# Design review: a nanobody against an Asp23/Gls24 family protein

The target is a bacterial Asp23/Gls24 family envelope stress response protein.

Target sequence: MVIEAEGYEVDKKVTLGLIKKAVGQVEGIHGIKRSLFKEGIKVKKSEEGLAISLELLISEGGFVPQIVEEVQKKVKEEIEKTLGTKVAKVDIKIRGIKSSS

Starting nanobody, numbered sequentially along its chain: QVQLVESGGGLVQAGGSLRLSCAVSGRTFSDYIMGWFRQAPGKEREFVAGIDSTGSETYVADSAKGRFTISRDNAKNSVYLQMDSLKPEDTALYYCAALSIYSSGSVLKPSSYQYWGQGTQVTVSS

Predicted complex (target, then binder):
């Protein structure tokens, strides 16, 4: 049971897992890009809630603005539903798109 | 499926150099972080060096820092390990391994990597 008052914490790994799950529900996402030691997911706490930043690779053939909006929606919904924590923003960087028609 | 084939191993005297190559089959090579690992008899497989998917970021284990250099050529679907100033302690079976840039896990751990080569033997005589 998580402590509910201002003293409870959620392990960063849990938050990252929920974000990855939400991104995985969106069509048109190839994945979240990583490097050797940097994940393409950043999470910061603020007074307005969590500020989440994602670096994504988009699948060819998708409409980027719609995909971005759906990711933002799904990530916010998953975090707020499961953790009860407000999500202040979800910023998206598109790091690549596979070319095709 | 991704297939990895190492080459360039052999017998060399201490202080010498070798260059290992890893040929990677498939059109998605640029989707992979590549790592070199080694395993000496009676020891666990250990990380030697890693390189990100573009080649812009590399990391070499402390035991090889300053002596080994990892590089990649995405046009040739190949990864290289230049080994200089070799020591008898470097004697091992050397593996290249591929880790998807869409996966999680530490690049330092063998369990994070999805594809492995069969290995190439490096033997350094004193």

Every structure and every effect on binding described here is predicted by computation, not measured.

## Design 1: D31N, I33L, L108F

With D31N, I33L and L108F, the nanobody ranks lower than the starting design, which stays the incumbent. In the incumbent, D31 of CDR1 forms a salt bridge with target K98, I33 rests against target R34 and L36, and L108 of CDR3 meets target F37. The variant has no reliable pose, so its contacts are unknown. Asparagine gives up the charge that pairs with lysine, but either reshaped hydrophobic side chain could also be responsible.

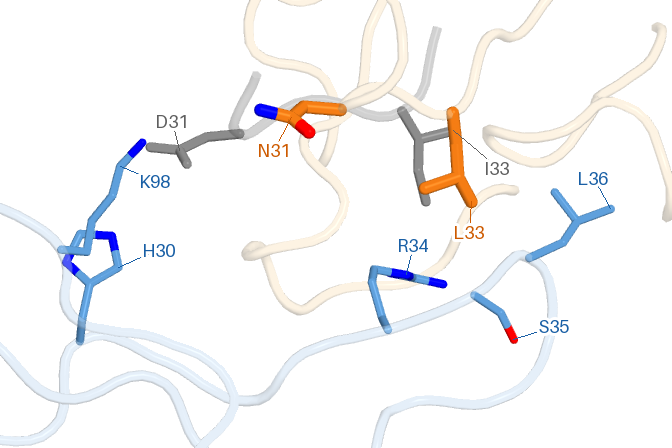
Binder changes I33L and D31N near target R34, L36 and K98, with old side chains in gray, new ones in orange and target residues in blue. In every panel, a dashed line is a polar contact in that particular model; a bond that most other predictions lack is treated as absent in the text.

## Design 2: Y59W, I101D

Y59W and I101D make binding less likely, by the model. The incumbent's Y59, in CDR2, lies against target F37, while I101, in CDR3, shares a main-chain hydrogen bond with target R34. The model cannot place the variant with confidence. Aspartate could in principle keep that bond, so the cost may come from losing a nonpolar side chain at 101 or enlarging the ring at 59.

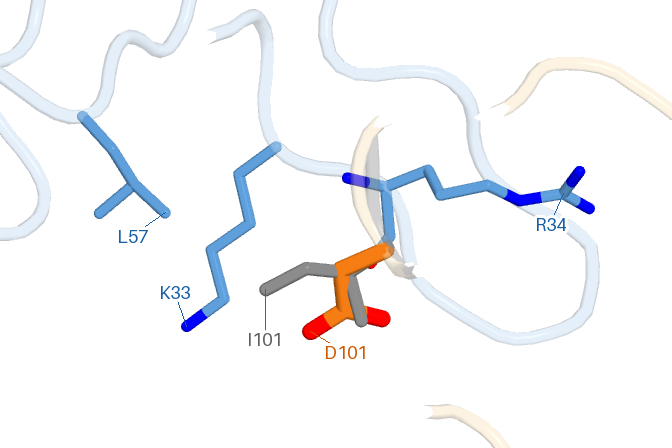
I101D laid onto the earlier design's pose, beside target K33, R34 and L57.

## Design 3: V107N, L108M

The CDR3 pair V107N and L108M ranks lower than the incumbent. Binder V107 ordinarily covers target L36 and F37, with L108 also touching F37. No dependable complex emerges after the changes. A polar amide is plausibly a poor partner for this hydrophobic patch, although its effect cannot be separated from the methionine's.

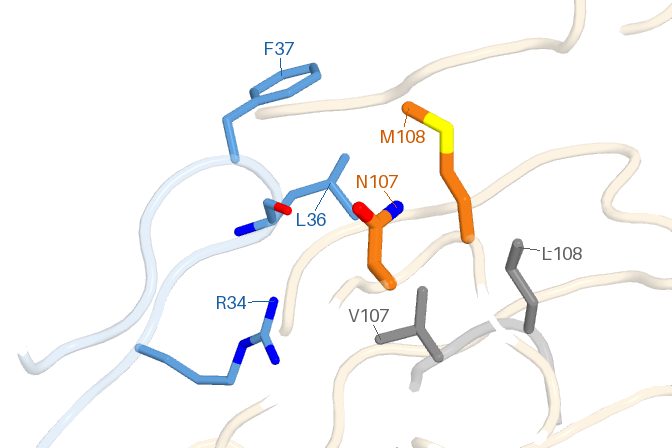
V107N and L108M with target R34, L36 and F37.

## Design 4: D52S, Y59F, G105P

Combining D52S, Y59F and G105P lowers the ranking. In the incumbent, D52 and Y59 sit against target L36 and F37 respectively, and the backbone of G105 hydrogen-bonds to target R34. Proline restricts the backbone and has no amide hydrogen, so it may distort this part of CDR3. The variant's placement is too uncertain to confirm that or to clear the CDR2 changes.

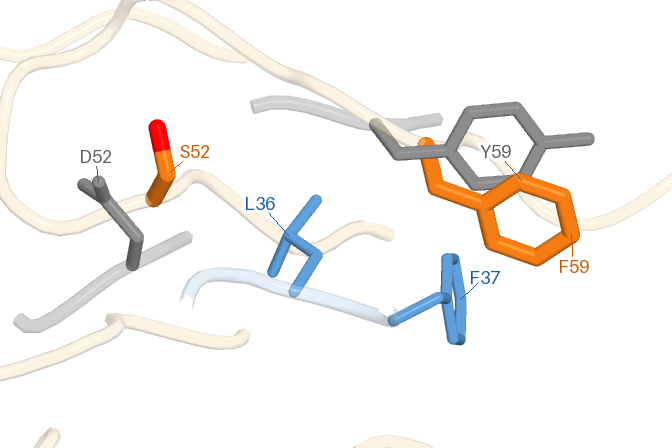
Y59F and D52S beside target L36 and F37.

## Design 5: E57K, I101W

A nanobody carrying E57K and I101W is less likely to bind, by the model. The residues replaced are E57, which leans on target L36, and I101, the backbone partner of target R34. No trustworthy new contacts are available. Lysine brings positive charge toward a target loop that already carries K33 and R34, and tryptophan may be too bulky; either could account for the drop.

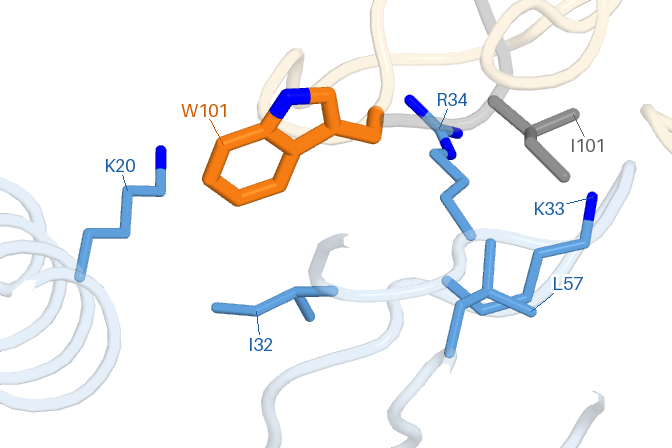
I101W among target K20, I32, K33, R34 and L57.

## Design 6: S53D, I101V, S104G

S53D, I101V and S104G together rank higher, and this design becomes the incumbent. Where binder S53 only grazes target K33, D53 forms a salt bridge with it. V101 keeps the main-chain bond to target R34 and also settles against K33. Binder position 104 stays peripheral, trading faint contact with target K20 and R34 for faint contact with R34 and E39. Better engagement of the lysine, through both charge and packing, is the likeliest explanation, though no single change is isolated.

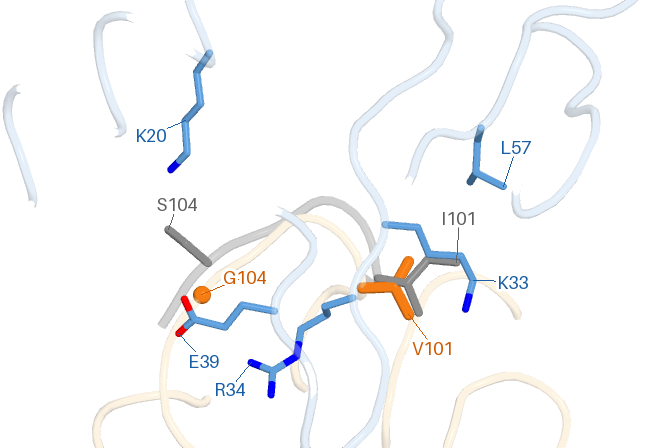
I101V and S104G with target K20, K33, R34 and E39.

## Design 7: D31Q, V107M

Adding D31Q and V107M gives a design that ranks lower than the new incumbent. The salt bridge from binder D31 to target K98 dwindles to a glancing contact from Q31. M107 reaches both target L36 and F37, whereas this incumbent's V107 engages only L36. The wider coverage apparently fails to repay the lost charge pair, or methionine carries a cost of its own.

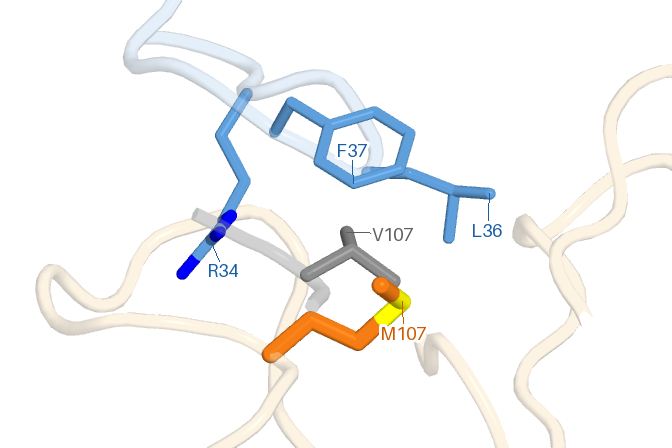
V107M next to target R34, L36 and F37.

## Design 8: I33L, G105S

With I33L and G105S, the model judges binding less likely. The incumbent's I33 fits against target R34 and L36, and its G105 backbone hydrogen-bonds to target R34 and E39. The variant finds no convincing pose. Both changes are chemically modest, which suggests that isoleucine's branching, glycine's backbone freedom or both matter here.

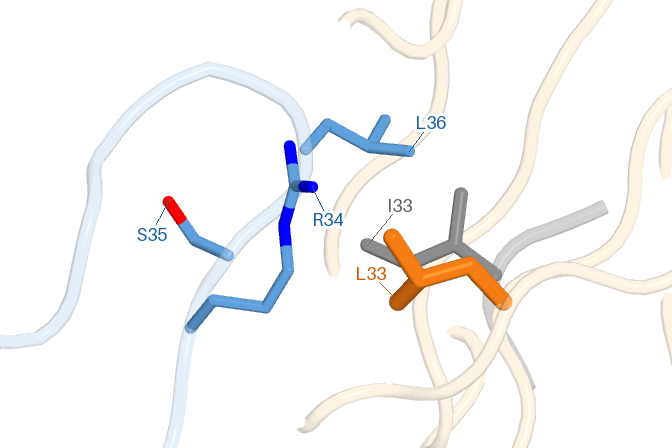
I33L alongside target R34, S35 and L36.

## Design 9: D31T, E57D, V107H

D31T, E57D and V107H send the design far lower in the ranking. Before the changes, binder D31 pairs with target K98, while E57 and V107 both touch target L36; afterward, the arrangement is unresolved. Removing a charge, shortening one partner of the leucine and making another polar may add up to the large loss.

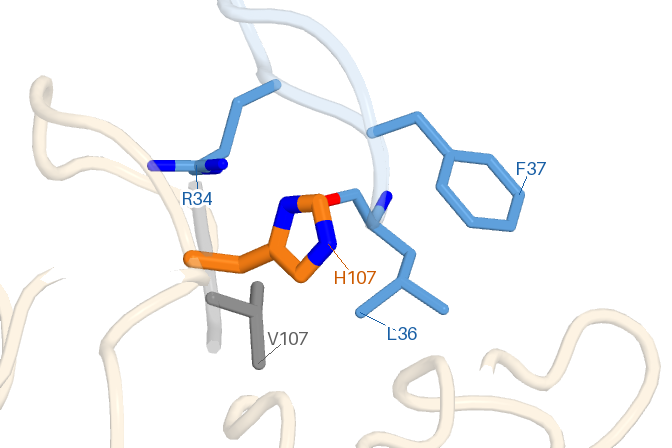
V107H near target R34, L36 and F37.

## Design 10: L99E, S103D

The design with L99E and S103D is far less likely to bind, by the model. In the incumbent, L99 only brushes target R34, and S103 holds that residue through a backbone hydrogen bond. Acids near an arginine might seem complementary, yet no credible pose results. Carboxylates are costly to shield from water, and one or both may unsettle the CDR3 shape that presents the backbone.

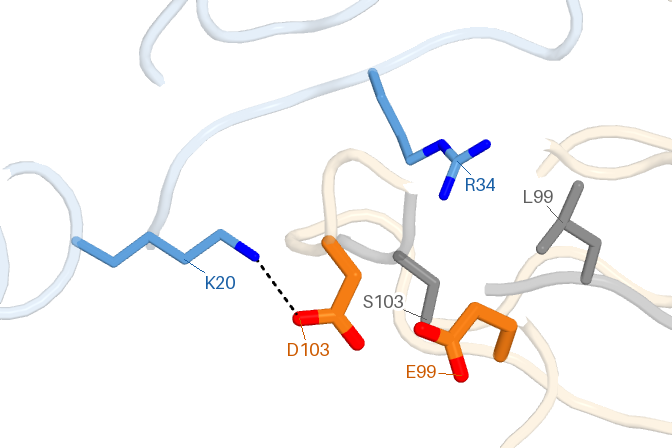
S103D and L99E with target K20 and R34.

## Design 11: S100D, V101E

S100D with V101E ranks lower than the incumbent. Binder S100 has only marginal contact with target R34, whereas D100 hydrogen-bonds to target H30 and forms a salt bridge with target K98. E101 retains the main-chain bond to target R34 and replaces valine's packing on target K33 with a salt bridge. Binder E57 also gains a hydrogen bond to the backbone of target L36. These contacts do not explain the result; the new charges may cost more to desolvate than they return.

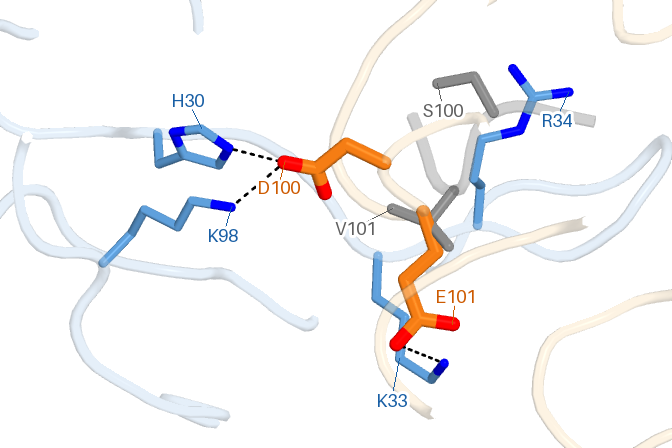
V101E and S100D among target H30, K33, R34 and K98.

## Design 12: E57A, V101T

After E57A and V101T, binding is less likely, by the model. The incumbent uses E57 against target L36, and V101 against target K33 and the R34 backbone. Alanine removes most of the first side chain, while threonine keeps valine's shape but swaps a methyl for a hydroxyl. Lost nonpolar contact is a reasonable guess, though there is no firm pose to check it against.

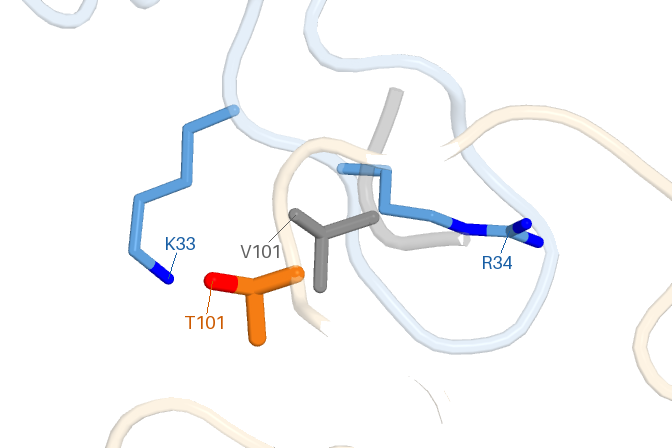
V101T beside target K33 and R34.

## Design 13: D53N, Y102P

The combination of D53N and Y102P ranks far lower. Binder D53 supplies the salt bridge to target K33, and Y102 hydrogen-bonds to target H30 while lying across the strand residues H30, G31, I32 and L57. The model does not settle on a complex for the variant. Asparagine cannot keep the charge pair, and proline may bend CDR3 between two residues that bond to target R34, so both are suspects.

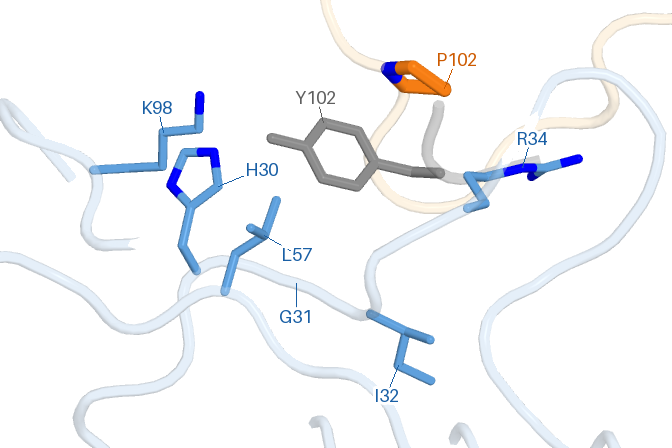
Y102P with target H30, G31, I32 and L57.

## Design 14: D53S, T54D, V101I

D53S, T54D and V101I leave the nanobody less likely to bind, by the model. They undo the two changes that engage target K33 and move the acid to binder position 54, where threonine has no stable target contact. The resulting pose is uncertain. An aspartate one position along seems unable to make up for the loss of D53 and V101 together.

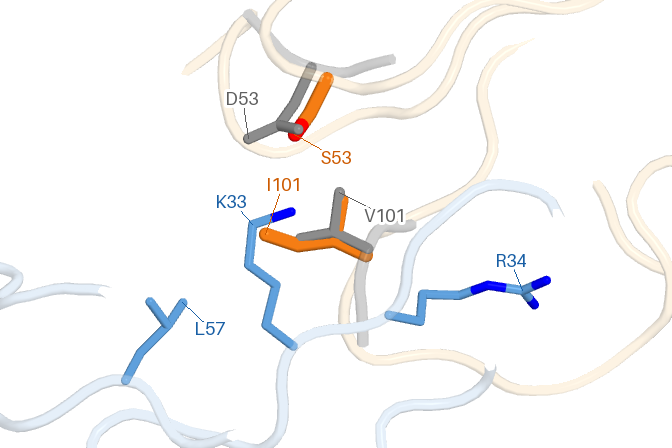
V101I and D53S near target K33, R34 and L57.

## Design 15: Y102F, V107I

Y102F and V107I make the nanobody more likely to bind, by the model, and both pass into the new incumbent. F102 loses tyrosine's hydrogen bond to target H30 but still covers H30, G31, I32 and L57, so the hydroxyl appears dispensable. I107 spans target L36 and F37, where the outgoing V107 meets only L36. The backbone of binder S30 also gains a hydrogen bond to target K98. Fuller hydrophobic coverage may drive the gain, but the two changes share the credit.

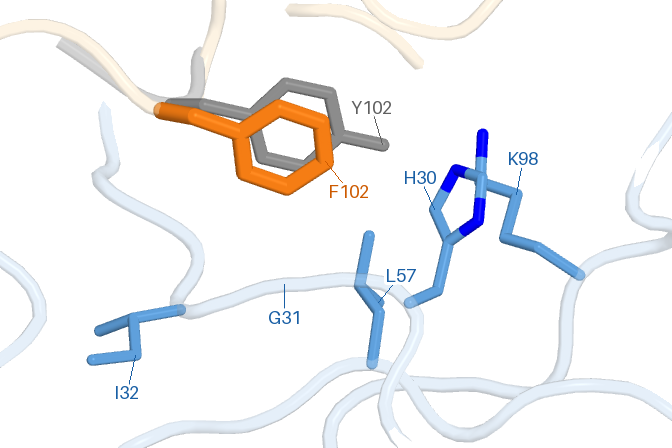
Y102F against target H30, G31, I32 and L57.

## Design 16: D53S, I107V

Two reversions, D53S and I107V, rank far lower than the incumbent. The salt bridge to target K33 fades to a light touch from S53, and binder S30 loses its backbone bond to target K98. V107 still contacts target L36 and F37, and binder L108 joins it on F37. Because the hydrophobic patch stays covered, the missing salt bridge is the more plausible cause, though the smaller side chain at 107 may contribute.

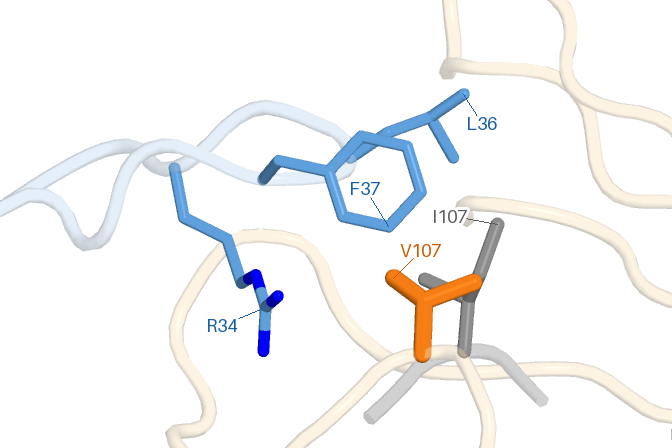
I107V with target R34, L36 and F37.

## Design 17: D52M, F102V

With D52M and F102V, the design ranks higher and takes over as the incumbent. M52 lies along target S35 and L36, where D52 reaches only L36. V102 keeps contact with target H30 and G31 but gives up I32 and L57. Elsewhere, binder D31 adds packing against target K98, binder S30 loses its hydrogen bonds to that lysine, and binder G104 loses a backbone bond to target R34. A longer, nonpolar side chain beside the target's L36 may outweigh these losses, but valine could also help in ways the contacts do not show.

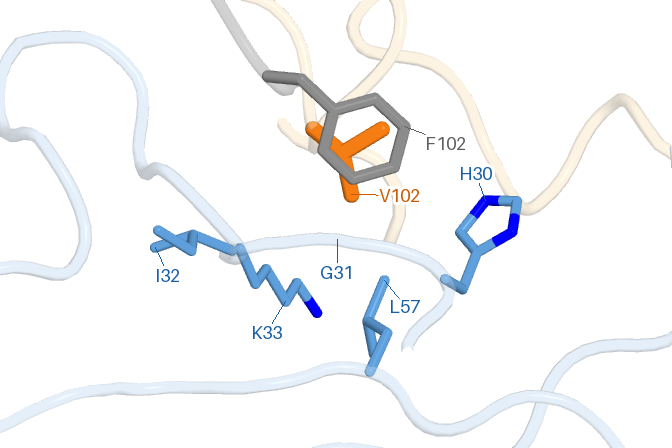
F102V among target H30, G31, I32 and L57.

## The final design and what the target wants

Design 17 is the best overall. It differs from the start by D52M, S53D, I101V, Y102V, S104G and V107I and ranks far higher, although its predicted interface is only moderately confident.

Final sequence: QVQLVESGGGLVQAGGSLRLSCAVSGRTFSDYIMGWFRQAPGKEREFVAGIMDTGSETYVADSAKGRFTISRDNAKNSVYLQMDSLKPEDTALYYCAALSVVSGGSILKPSSYQYWGQGTQVTVSS

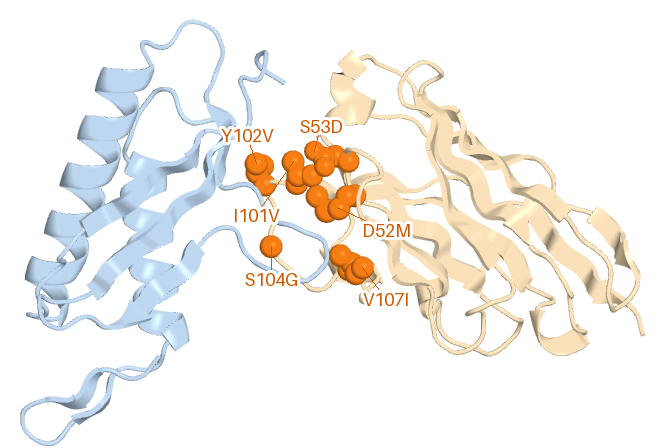
The whole final complex, with the target in pale blue, the binder in pale orange and side chains that differ from the start as orange spheres.

The predictions favor a binder that grips the target loop from K33 to F37 and places its acids precisely: D53 facing target K33, and D31 facing target K98. Every design that removes either acid ranks lower, though always alongside other changes. Target R34 is held by the backbone of binder positions 101, 103 and 105, where valine, serine and glycine are the favored residues.

Around target L36 and F37, the predictions favor mostly hydrophobic partners: binder I33, M52, Y59 and I107, supported by E57. Binder position 102 covers target H30 and G31 and appears to need neither a hydroxyl nor a ring, since phenylalanine and valine both occur in improved designs.

The predictions disfavor designs with proline at binder position 102 or 105, polar residues at 107, or polar or very bulky residues at 101. Designs with extra acids in CDR3 also rank lower, even when they form new salt bridges. These cautions come from combined changes, so each is a guide to what the model prefers and leaves the effect of any single change open.